The target is the HK97 family phage prohead protease from Macrococcus.

Target sequence: MSQEITGYAIRFNEWCKTDRYNKCMLIKEALSKEVLKDVRLLFNHDWNKVLARQGAGTLTLTIDDKGLRYTSSLTNTSYAKEVFNMIKSNNYNCCEIKVKYNEKYSKRSYNAKEQVYETIISKVDEIVEISILDEPDVNNNKVYAKDRENDLKRIKKLKEEIRRL

Starting nanobody (numbered sequentially, not by an antibody scheme): QVQLQESGGGLVQPGGSLRLSCAASGSIEDINDVGWYRQDPGKGRELVALIFSSGSTDYAGSVKGRFTISRDNAKNTVYLEMSSLKPEDTAVYYCNAQLSWFMSSHSQFWGQGTQVTVSS

The two are predicted to dock like this:
């Protein structure tokens, strides 16, 4: 059947740790519909491994209150099938976004309690790509296979069984 | 991917001067800013100076008027000219590059650091 995935490429107003000394955040207003033009979903930032594309109708991007949400039907290439199977098995579970921004739409300040620099970005100029990762990222932007509806029904049933104990 | 190499640290007497260099290589066209940070053992890294791709600069209050950050685009090198050095400027100085396009752990790159020691 279809190889469908969903998740958030980035969440608004949530910190992303970029290293031990730095974290960054997009505010909600940082993304506008104008940057949602023919974005590609890649595997591991590899432009030879396109998984989906807005221009081909295989990637849909929506800005909601929480962030930038994607839904995708992956291509039928051998590498896309492998990636989908790893997502289904929860061996690949992370997504990240690559954007361009101008420094005049960013502010950096120091958080002395956490000993980190905080950068807030108020405008994105371009979404370069969105990637599924083969390694965990500390930022917790998860990817899900579209079998989730059946999994949620199963989890609900198990929770009901546990309550009866 | 960006690689940074610091140089120019050393031992200097109070009131002296040093010039730190940070040579950048790799995907340098994506750099949004380059900064110098400094760190005492067991403490966080204090921002000292920033230079943006636009040429704009920013300085910590403790070094304004004494330190100057600059860039040589032909050499892909950022400099920190330090003058009127004080014992409290003693630290390991790190170069950092922030890319203008990653919202992840792949957007920051650090050098290995260079020691500056100001002692009488």
């Amino acid at each position: 059947m279809s190889q469908e995935i969903t998740g958030y490429a980035i969440r608004f107003n949530e910190w992303c740790k970029t290293d031990r000394y730095n974290k960054c955040m997009l505010i909600k207003e940082a993304l506008s519909k104008e940057v949602l033009k023919d974005v590609r979903l890649l595997f591991n930032h590899d432009w030879n491994k396109v998984l989906a594309r807005q221009g081909a109708g295989t990637l849909t991007l929506t800005i909601d209150d929480k962030g930038l949400r994607y839904t995708s039907s992956l291509t039928n290439t051998s590498y896309a099938k492998e990636v989908f199977n790893m997502i289904k098995s929860n061996n690949y579970n992370c997504c990240e976004i690559k954007v361009k921004y101008n420094e005049k739409y960013s502010k950096r300040s120091y958080n002395a309690k956490e000993q980190v620099y905080e950068t807030i970005i108020s405008k994105v100029d371009e979404i370069v790509e969105i990637s599924i990762l083969d390694e965990p990222d500390v930022n917790n932007n998860k990817v899900y296979a579209k079998d989730r509806e059946n999994d949620l029904k199963r989890i609900k049933k198990l929770k009901e069984e546990i309550r009866r104990l | 991917q960006v690689q940074l190499q610091e140089s120019g640290g050393g031992l200097v007497q109070p009131g002296g001067s040093l010039r730190l260099s940070c040579a950048a290589s790799g995907s340098i066209e994506d750099i949004n800013d380059v900064g110098w940070y400094r760190q005492d053992p067991g403490k966080g890294r204090e921002l000292v100076a920033l230079i943006f791709s636009s040429g704009s600069t920013d300085y910590a209050g403790s070094v304004k008027g004494r330190f100057t950050i600059s860039r040589d685009n032909a050499k892909n090198t950022v400099y920190l000219e330090m003058s009127s050095l004080k014992p409290e400027d003693t630290a390991v100085y790190y170069c950092n590059a922030q890319l203008s396009w990653f919202m992840s752990s792949h957007s920051q790159f650090w050098g290995q650091g260079t020691q500056v020691t100001v002692s009488s």

Every structure and binding outcome here is computed, and none has been measured.

## Variant 1

Problem: Is F to S at position 102, in the binder's CDR3, bad news for predicted binding?

Solution: Yes, predicted binding suffers. F102 packs against target K98, whereas serine only grazes target I97 and K98, probably because it is too small to replace the ring's surface.

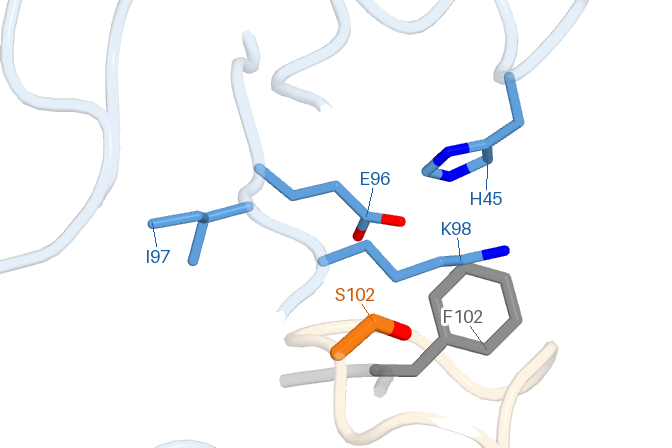
F to S at position 102 near target I97 and K98, with the old side chain gray, the new one orange and target residues blue. The close-ups each come from a single predicted structure, whose polar contacts are dashed; the description keeps to bonds found in a majority of the models.

## Variant 2

Problem: Imagine F to R at position 52 (CDR2) with S to L at position 104 (CDR3). How would predicted affinity compare with the reference, still the starting design?

Solution: It is predicted to be far lower. R52 keeps the packing on target E103. L104 adds packing on target C16 and V138, but hydrogen-bonds to target E96 through its backbone instead of a hydroxyl. Binder D33 also ends up near the like-charged target E103. Neither replacement can be blamed alone.

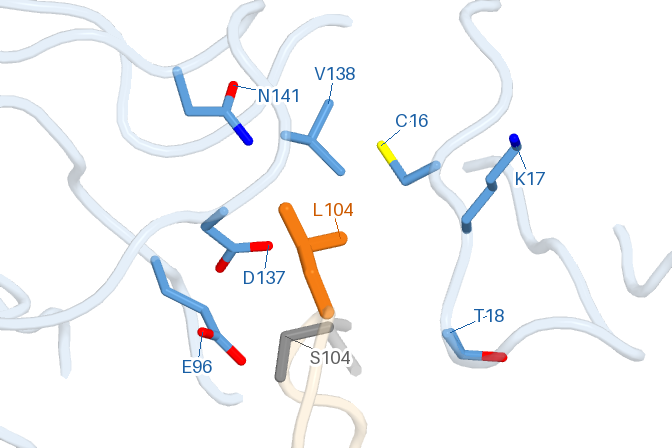
S to L at position 104, with target C16, E96 and V138.

## Variant 3

Problem: Briefly, what does L to F at position 50 (CDR2) do to predicted binding?

Solution: It greatly impairs predicted binding. L50 rests against target R108, but the variant cannot be placed reliably on the target. The larger ring may fit poorly, though there are no dependable contacts to confirm this.

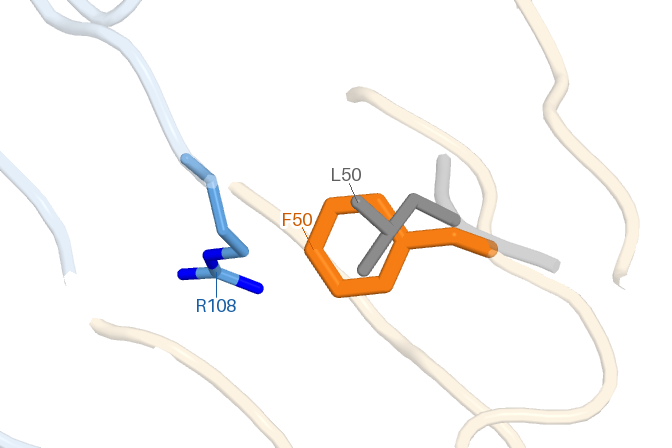
L to F at position 50, with target R108.

## Variant 4

Problem: Are S to Y at position 54 (CDR2), W to Q at position 101 and H to L at position 106 (both CDR3) together a gain or a loss for predicted binding?

Solution: Seemingly a large loss. In the reference, S54 hydrogen-bonds to target E103, W101 packs on target K98 and pairs backbones with target V99, and H106 is peripheral. No trustworthy binding mode emerges for the variant, so the cause is unresolved.

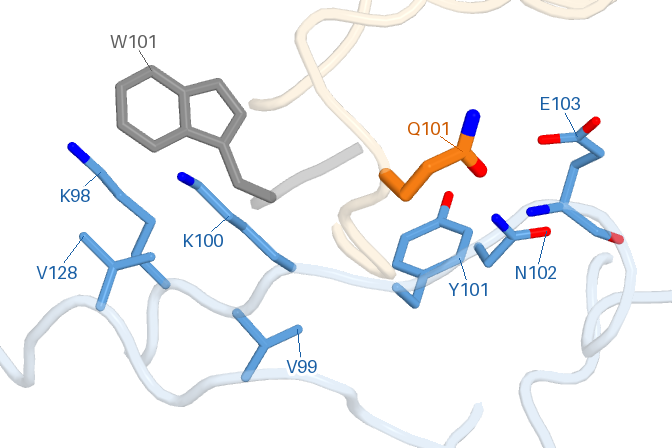
W to Q at position 101, laid onto the reference pose beside target K98, V99 and K100.

## Variant 5

Problem: True or false: L to F at position 50 with S to R at position 100 (CDR3) boosts predicted affinity.

Solution: False; predicted affinity goes down. F50 now packs on target Y117 as well as R108, and R100 pairs backbones with target Y101, which serine only brushed. However, framework Y37 and L47 lose their hydrogen bonds to target R108 and Y117, respectively, perhaps outweighing the gains.

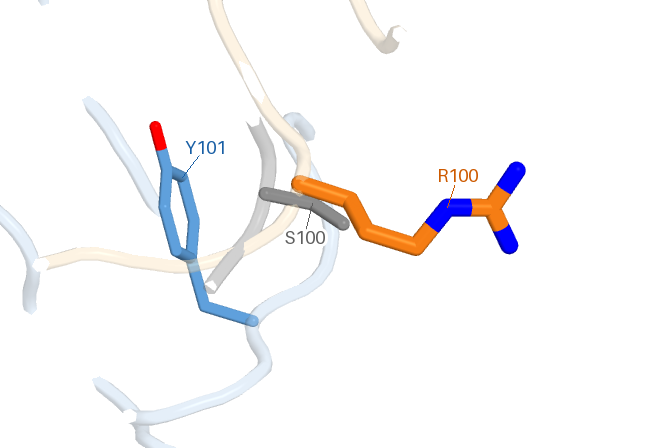
S to R at position 100, with target Y101.

## Variant 6

Problem: Is W to Q at position 101 with F to Y at position 102 bad news for predicted binding?

Solution: Yes, predicted binding suffers badly. Both original rings lie against target K98, and the variant's placement is uncertain. Both replacements add polarity, which may weaken packing along the lysine's hydrocarbon stem.

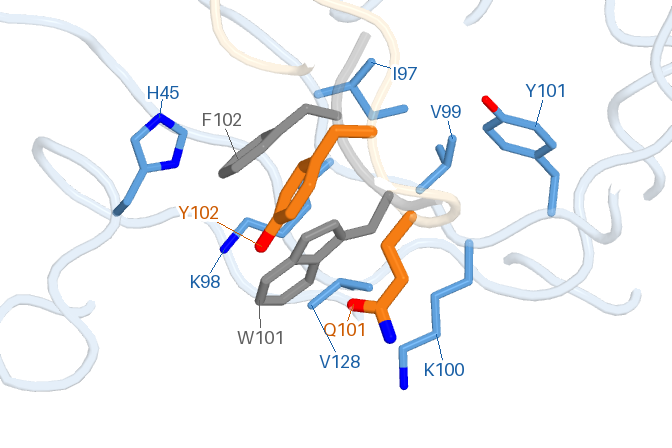
W to Q at position 101 and F to Y at position 102, laid onto the reference pose near target K98 and V99.

## Variant 7

Problem: Imagine L to S at position 50, W to F at position 101 and Q to F at position 108 (CDR3). How would predicted affinity compare?

Solution: It is predicted to be lower than the reference's. S50 gives up leucine's contact with target R108. F101 packs on target K98, V99 and K100 but lacks the backbone bond to V99, while F108 trades target D19 for C24. The added packing apparently does not compensate.

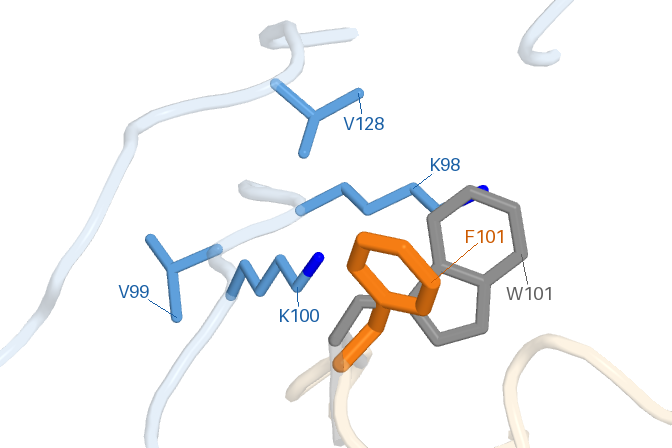
W to F at position 101, with target K98, V99 and K100.

## Variant 8

Problem: Briefly, what does F to V at position 52 do to predicted binding?

Solution: It greatly impairs predicted binding. F52 packs on target E103, while valine makes no lasting contact. The binder shifts, and S54 loses its hydrogen bond to that glutamate. The ring's reach probably helps seat CDR2.

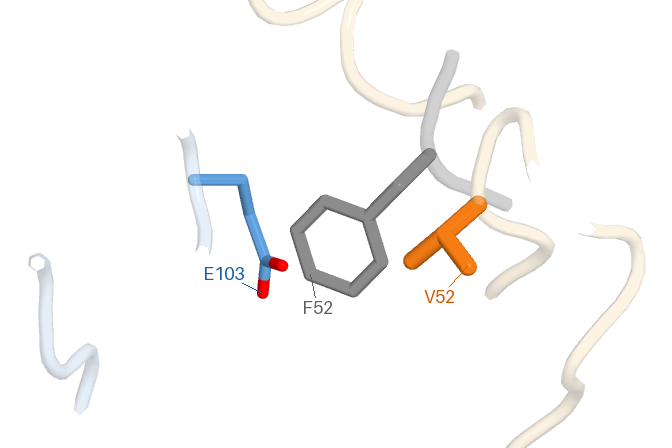
F to V at position 52, with target E103.

## Variant 9

Problem: Are Q to W at position 98 (CDR3) and S to N at position 104 together a gain or a loss for predicted binding?

Solution: Seemingly a loss. W98 packs on target C24, R108 and T119, where glutamine made little contact. N104 stays against target E96 but loses serine's hydrogen bond. That may matter, though neither replacement is tested alone.

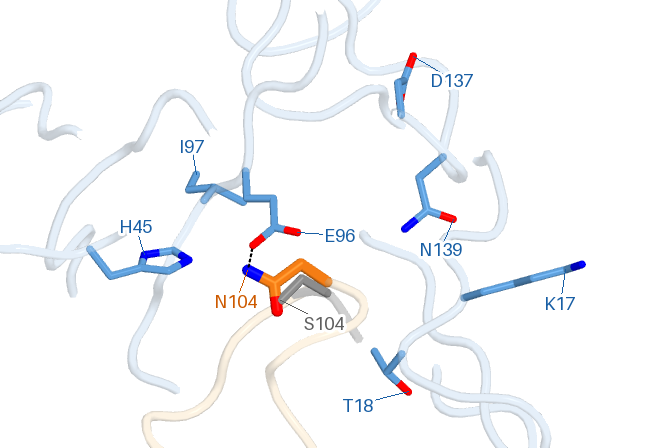
S to N at position 104, with target H45, E96 and N139.

## Variant 10

Problem: True or false: Q to E at position 98 with S to N at position 107 (CDR3) boosts predicted affinity.

Solution: False; predicted affinity drops sharply. Both positions start with only glancing contacts. E98 gains a salt bridge with target R108 and a hydrogen bond to target Y101, and N107 hydrogen-bonds to target T18. Binder L50 and Q108 lose some packing, but the contacts do not explain so large a fall.

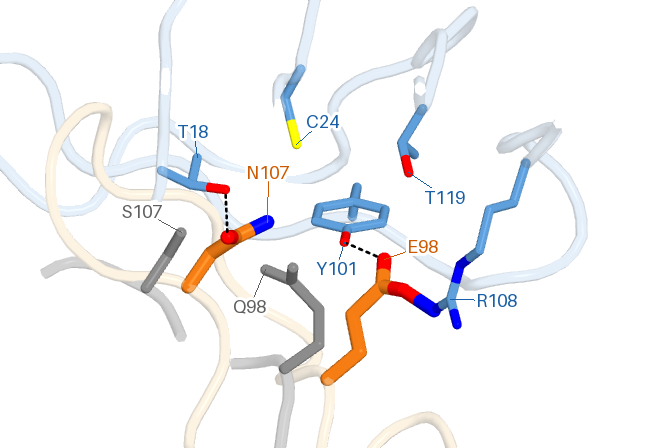
Q to E at position 98 and S to N at position 107, with target T18, Y101 and R108.

## Variant 11

Problem: Are S to N at position 100, S to P at position 104 and H to G at position 106 together bad news for predicted binding?

Solution: No, predicted binding rises, and this variant becomes the reference. P104 gives up serine's hydrogen bond to target E96 but packs on target C16, E96 and N139, with a backbone bond to N139. N100 and G106 make only light contact, like their predecessors.

Nearby, binder F102 gains packing on target C16 and L26, while the hydrogen bond to target E103 passes from binder S54 to N32. Rigid proline and flexible glycine may reshape CDR3 favorably, but no single replacement can take the credit.

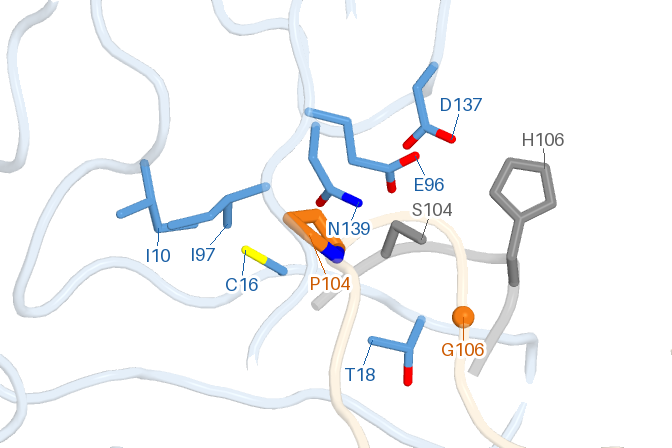
S to P at position 104 and H to G at position 106, with target C16, T18, E96 and N139.

## Variant 12

Problem: Imagine the new reference with only S to G at position 54. How would predicted affinity compare?

Solution: It is predicted to be lower. Neither residue holds a steady contact with the target, so the interface offers no explanation. Glycine may loosen CDR2.

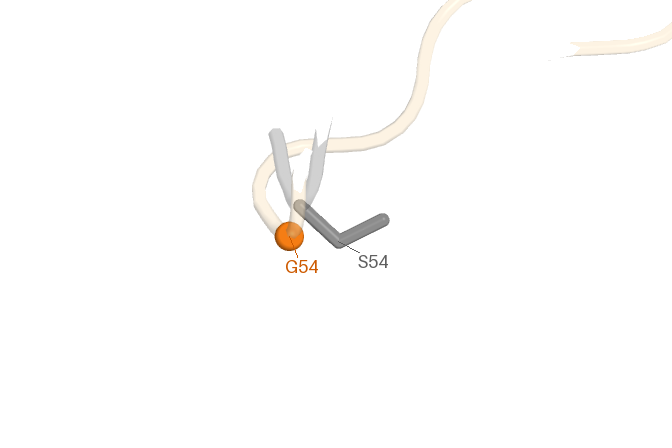
S to G at position 54, with no target residue close enough to draw.

## Variant 13

Problem: Briefly, what do W to Y at position 101, F to Y at position 102 and S to N at position 105 (CDR3) do to predicted binding?

Solution: They greatly impair predicted binding. In the reference, W101 packs on target K98 and K100, F102 nestles among target C16, C24, L26, V99 and I121, and S105 hydrogen-bonds to target E96. The binder moves, and all these contacts disappear. A hydroxyl at 102 may suit that largely nonpolar patch poorly, though its effect is not isolated.

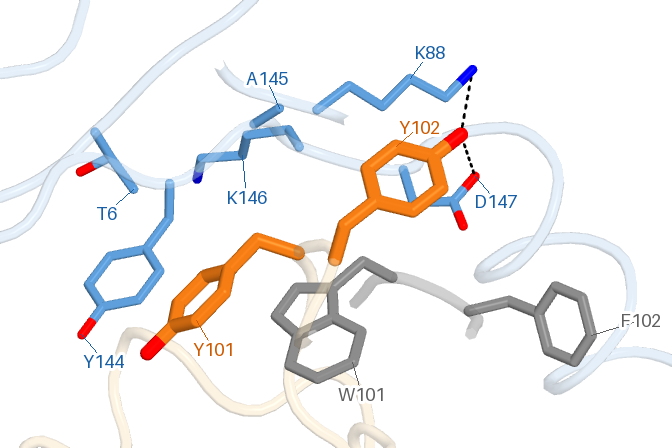
W to Y at position 101 and F to Y at position 102, with the old binder laid onto the new pose near target T6, K88 and Y144.

## Variant 14

Problem: Are Q to R at position 98, M to F at position 103 (CDR3) and Q to G at position 108 together a gain or a loss for predicted binding?

Solution: Seemingly a large loss. R98 brings positive charge beside target R108, whose salt bridge with binder D33 disappears, so repulsion is a plausible contributor. F103 exchanges packing on target K98 for H45. G108 pairs backbones with target T18 but loses glutamine's hold on target N22.

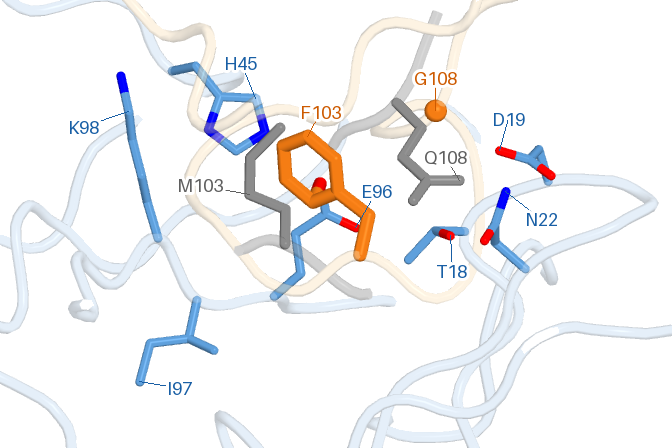
M to F at position 103 and Q to G at position 108, with target T18, N22, H45 and E96.

## Variant 15

Problem: True or false: Q to Y at position 98 with Q to N at position 108 boosts predicted affinity.

Solution: True, predicted affinity goes up, and this variant becomes the reference. Where Q98 made little contact, Y98 packs on target N22 and R108 and hydrogen-bonds to N22. The shorter N108 keeps its own bond to target N22, although binder Y37 loses its bond to target R108. Tyrosine's uncharged ring and polar tip plausibly suit this site, but the gain belongs to the pair.

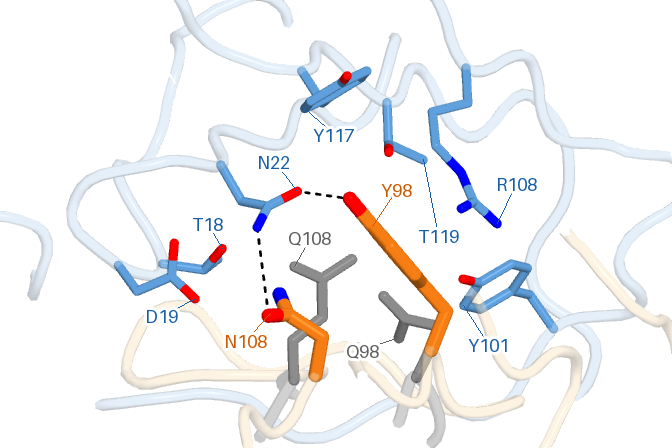
Q to Y at position 98 and Q to N at position 108, with target N22, Y101 and R108.

## Variant 16

Problem: Is S to N at position 107, on its own, bad news for predicted binding?

Solution: No, predicted binding rises, and this variant becomes the reference. Serine skims target T18, and asparagine also brushes target C24 and Y101, too lightly to explain the gain. The same replacement appears in variant 10, so that loss may reflect E98 or the earlier loop.

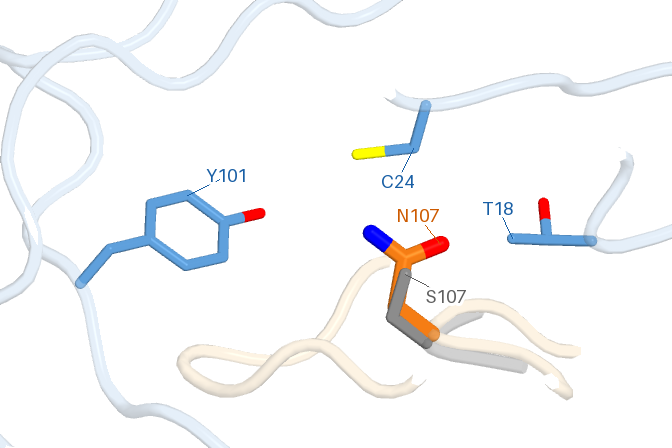
S to N at position 107, with target T18, C24 and Y101.

## Variant 17

Problem: Imagine N to R at position 32 (CDR1), N to S at position 96 (CDR3) and P to Y at position 104. How would predicted affinity compare?

Solution: It is predicted to be far lower than the reference's. R32 keeps the packing on target E103, while S96 loses a faint contact with target N22. Y104 retains target E96 but loses C16 and N139. The binder shifts, rearranging framework contacts with target Y21 and Y117. Losing proline's constraint may contribute.

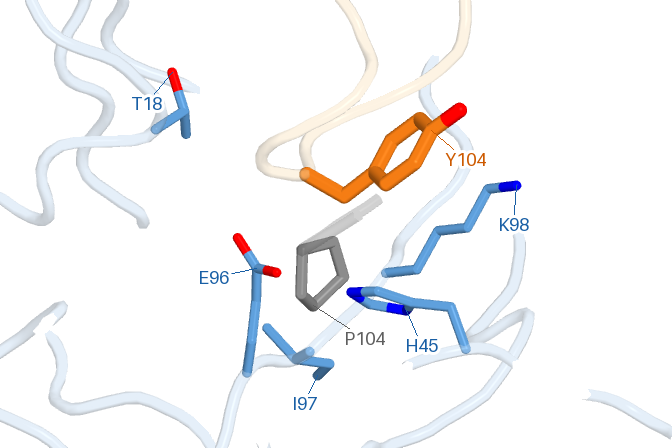
P to Y at position 104, with the old binder laid onto the new pose near target H45, E96 and K98.

## What this target wants

The best design is variant 16, which carries Y98, N100, P104, G106, N107 and N108. It has a confidently modelled interface and is predicted to bind far better than the start.

Final sequence: QVQLQESGGGLVQPGGSLRLSCAASGSIEDINDVGWYRQDPGKGRELVALIFSSGSTDYAGSVKGRFTISRDNAKNTVYLEMSSLKPEDTAVYYCNAYLNWFMPSGNNFWGQGTQVTVSS

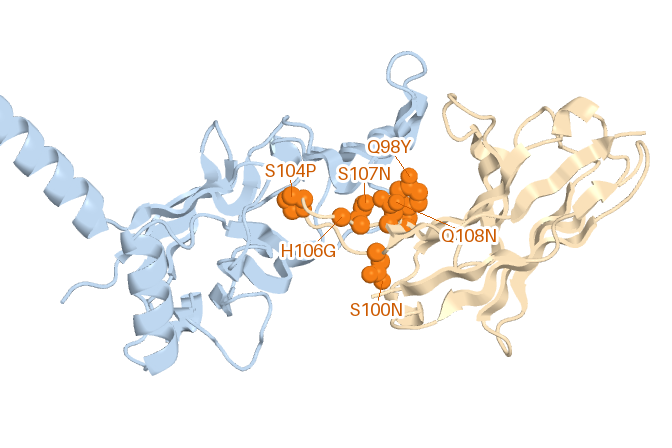
The final complex, with the target pale blue, the binder pale orange and side chains that differ from the start as orange spheres.

The predictions favor a CDR3 with a nonpolar center: W101 and M103 against target K98, F102 in the patch around target C24, L26 and V99, and compact P104 by target C16 and N139. Around it they favor uncharged hydrogen-bonding side chains, with binder S105 at target E96 and binder Y98 and N108 at target N22.

Outside CDR3, the favored design keeps a ring at position 52 against target E103 and an acid at position 33 opposite target R108. Framework Y37, Q39, R45, L47 and W110 hold the region around target Y21 and Y117.

The predictions disfavor shrinking binder F52 or F102, phenylalanine at 50 and glycine at 54. Charge at 98, more polar residues at 101 or 102, and leucine, asparagine or tyrosine at 104 also fare poorly, though only tested alongside other replacements.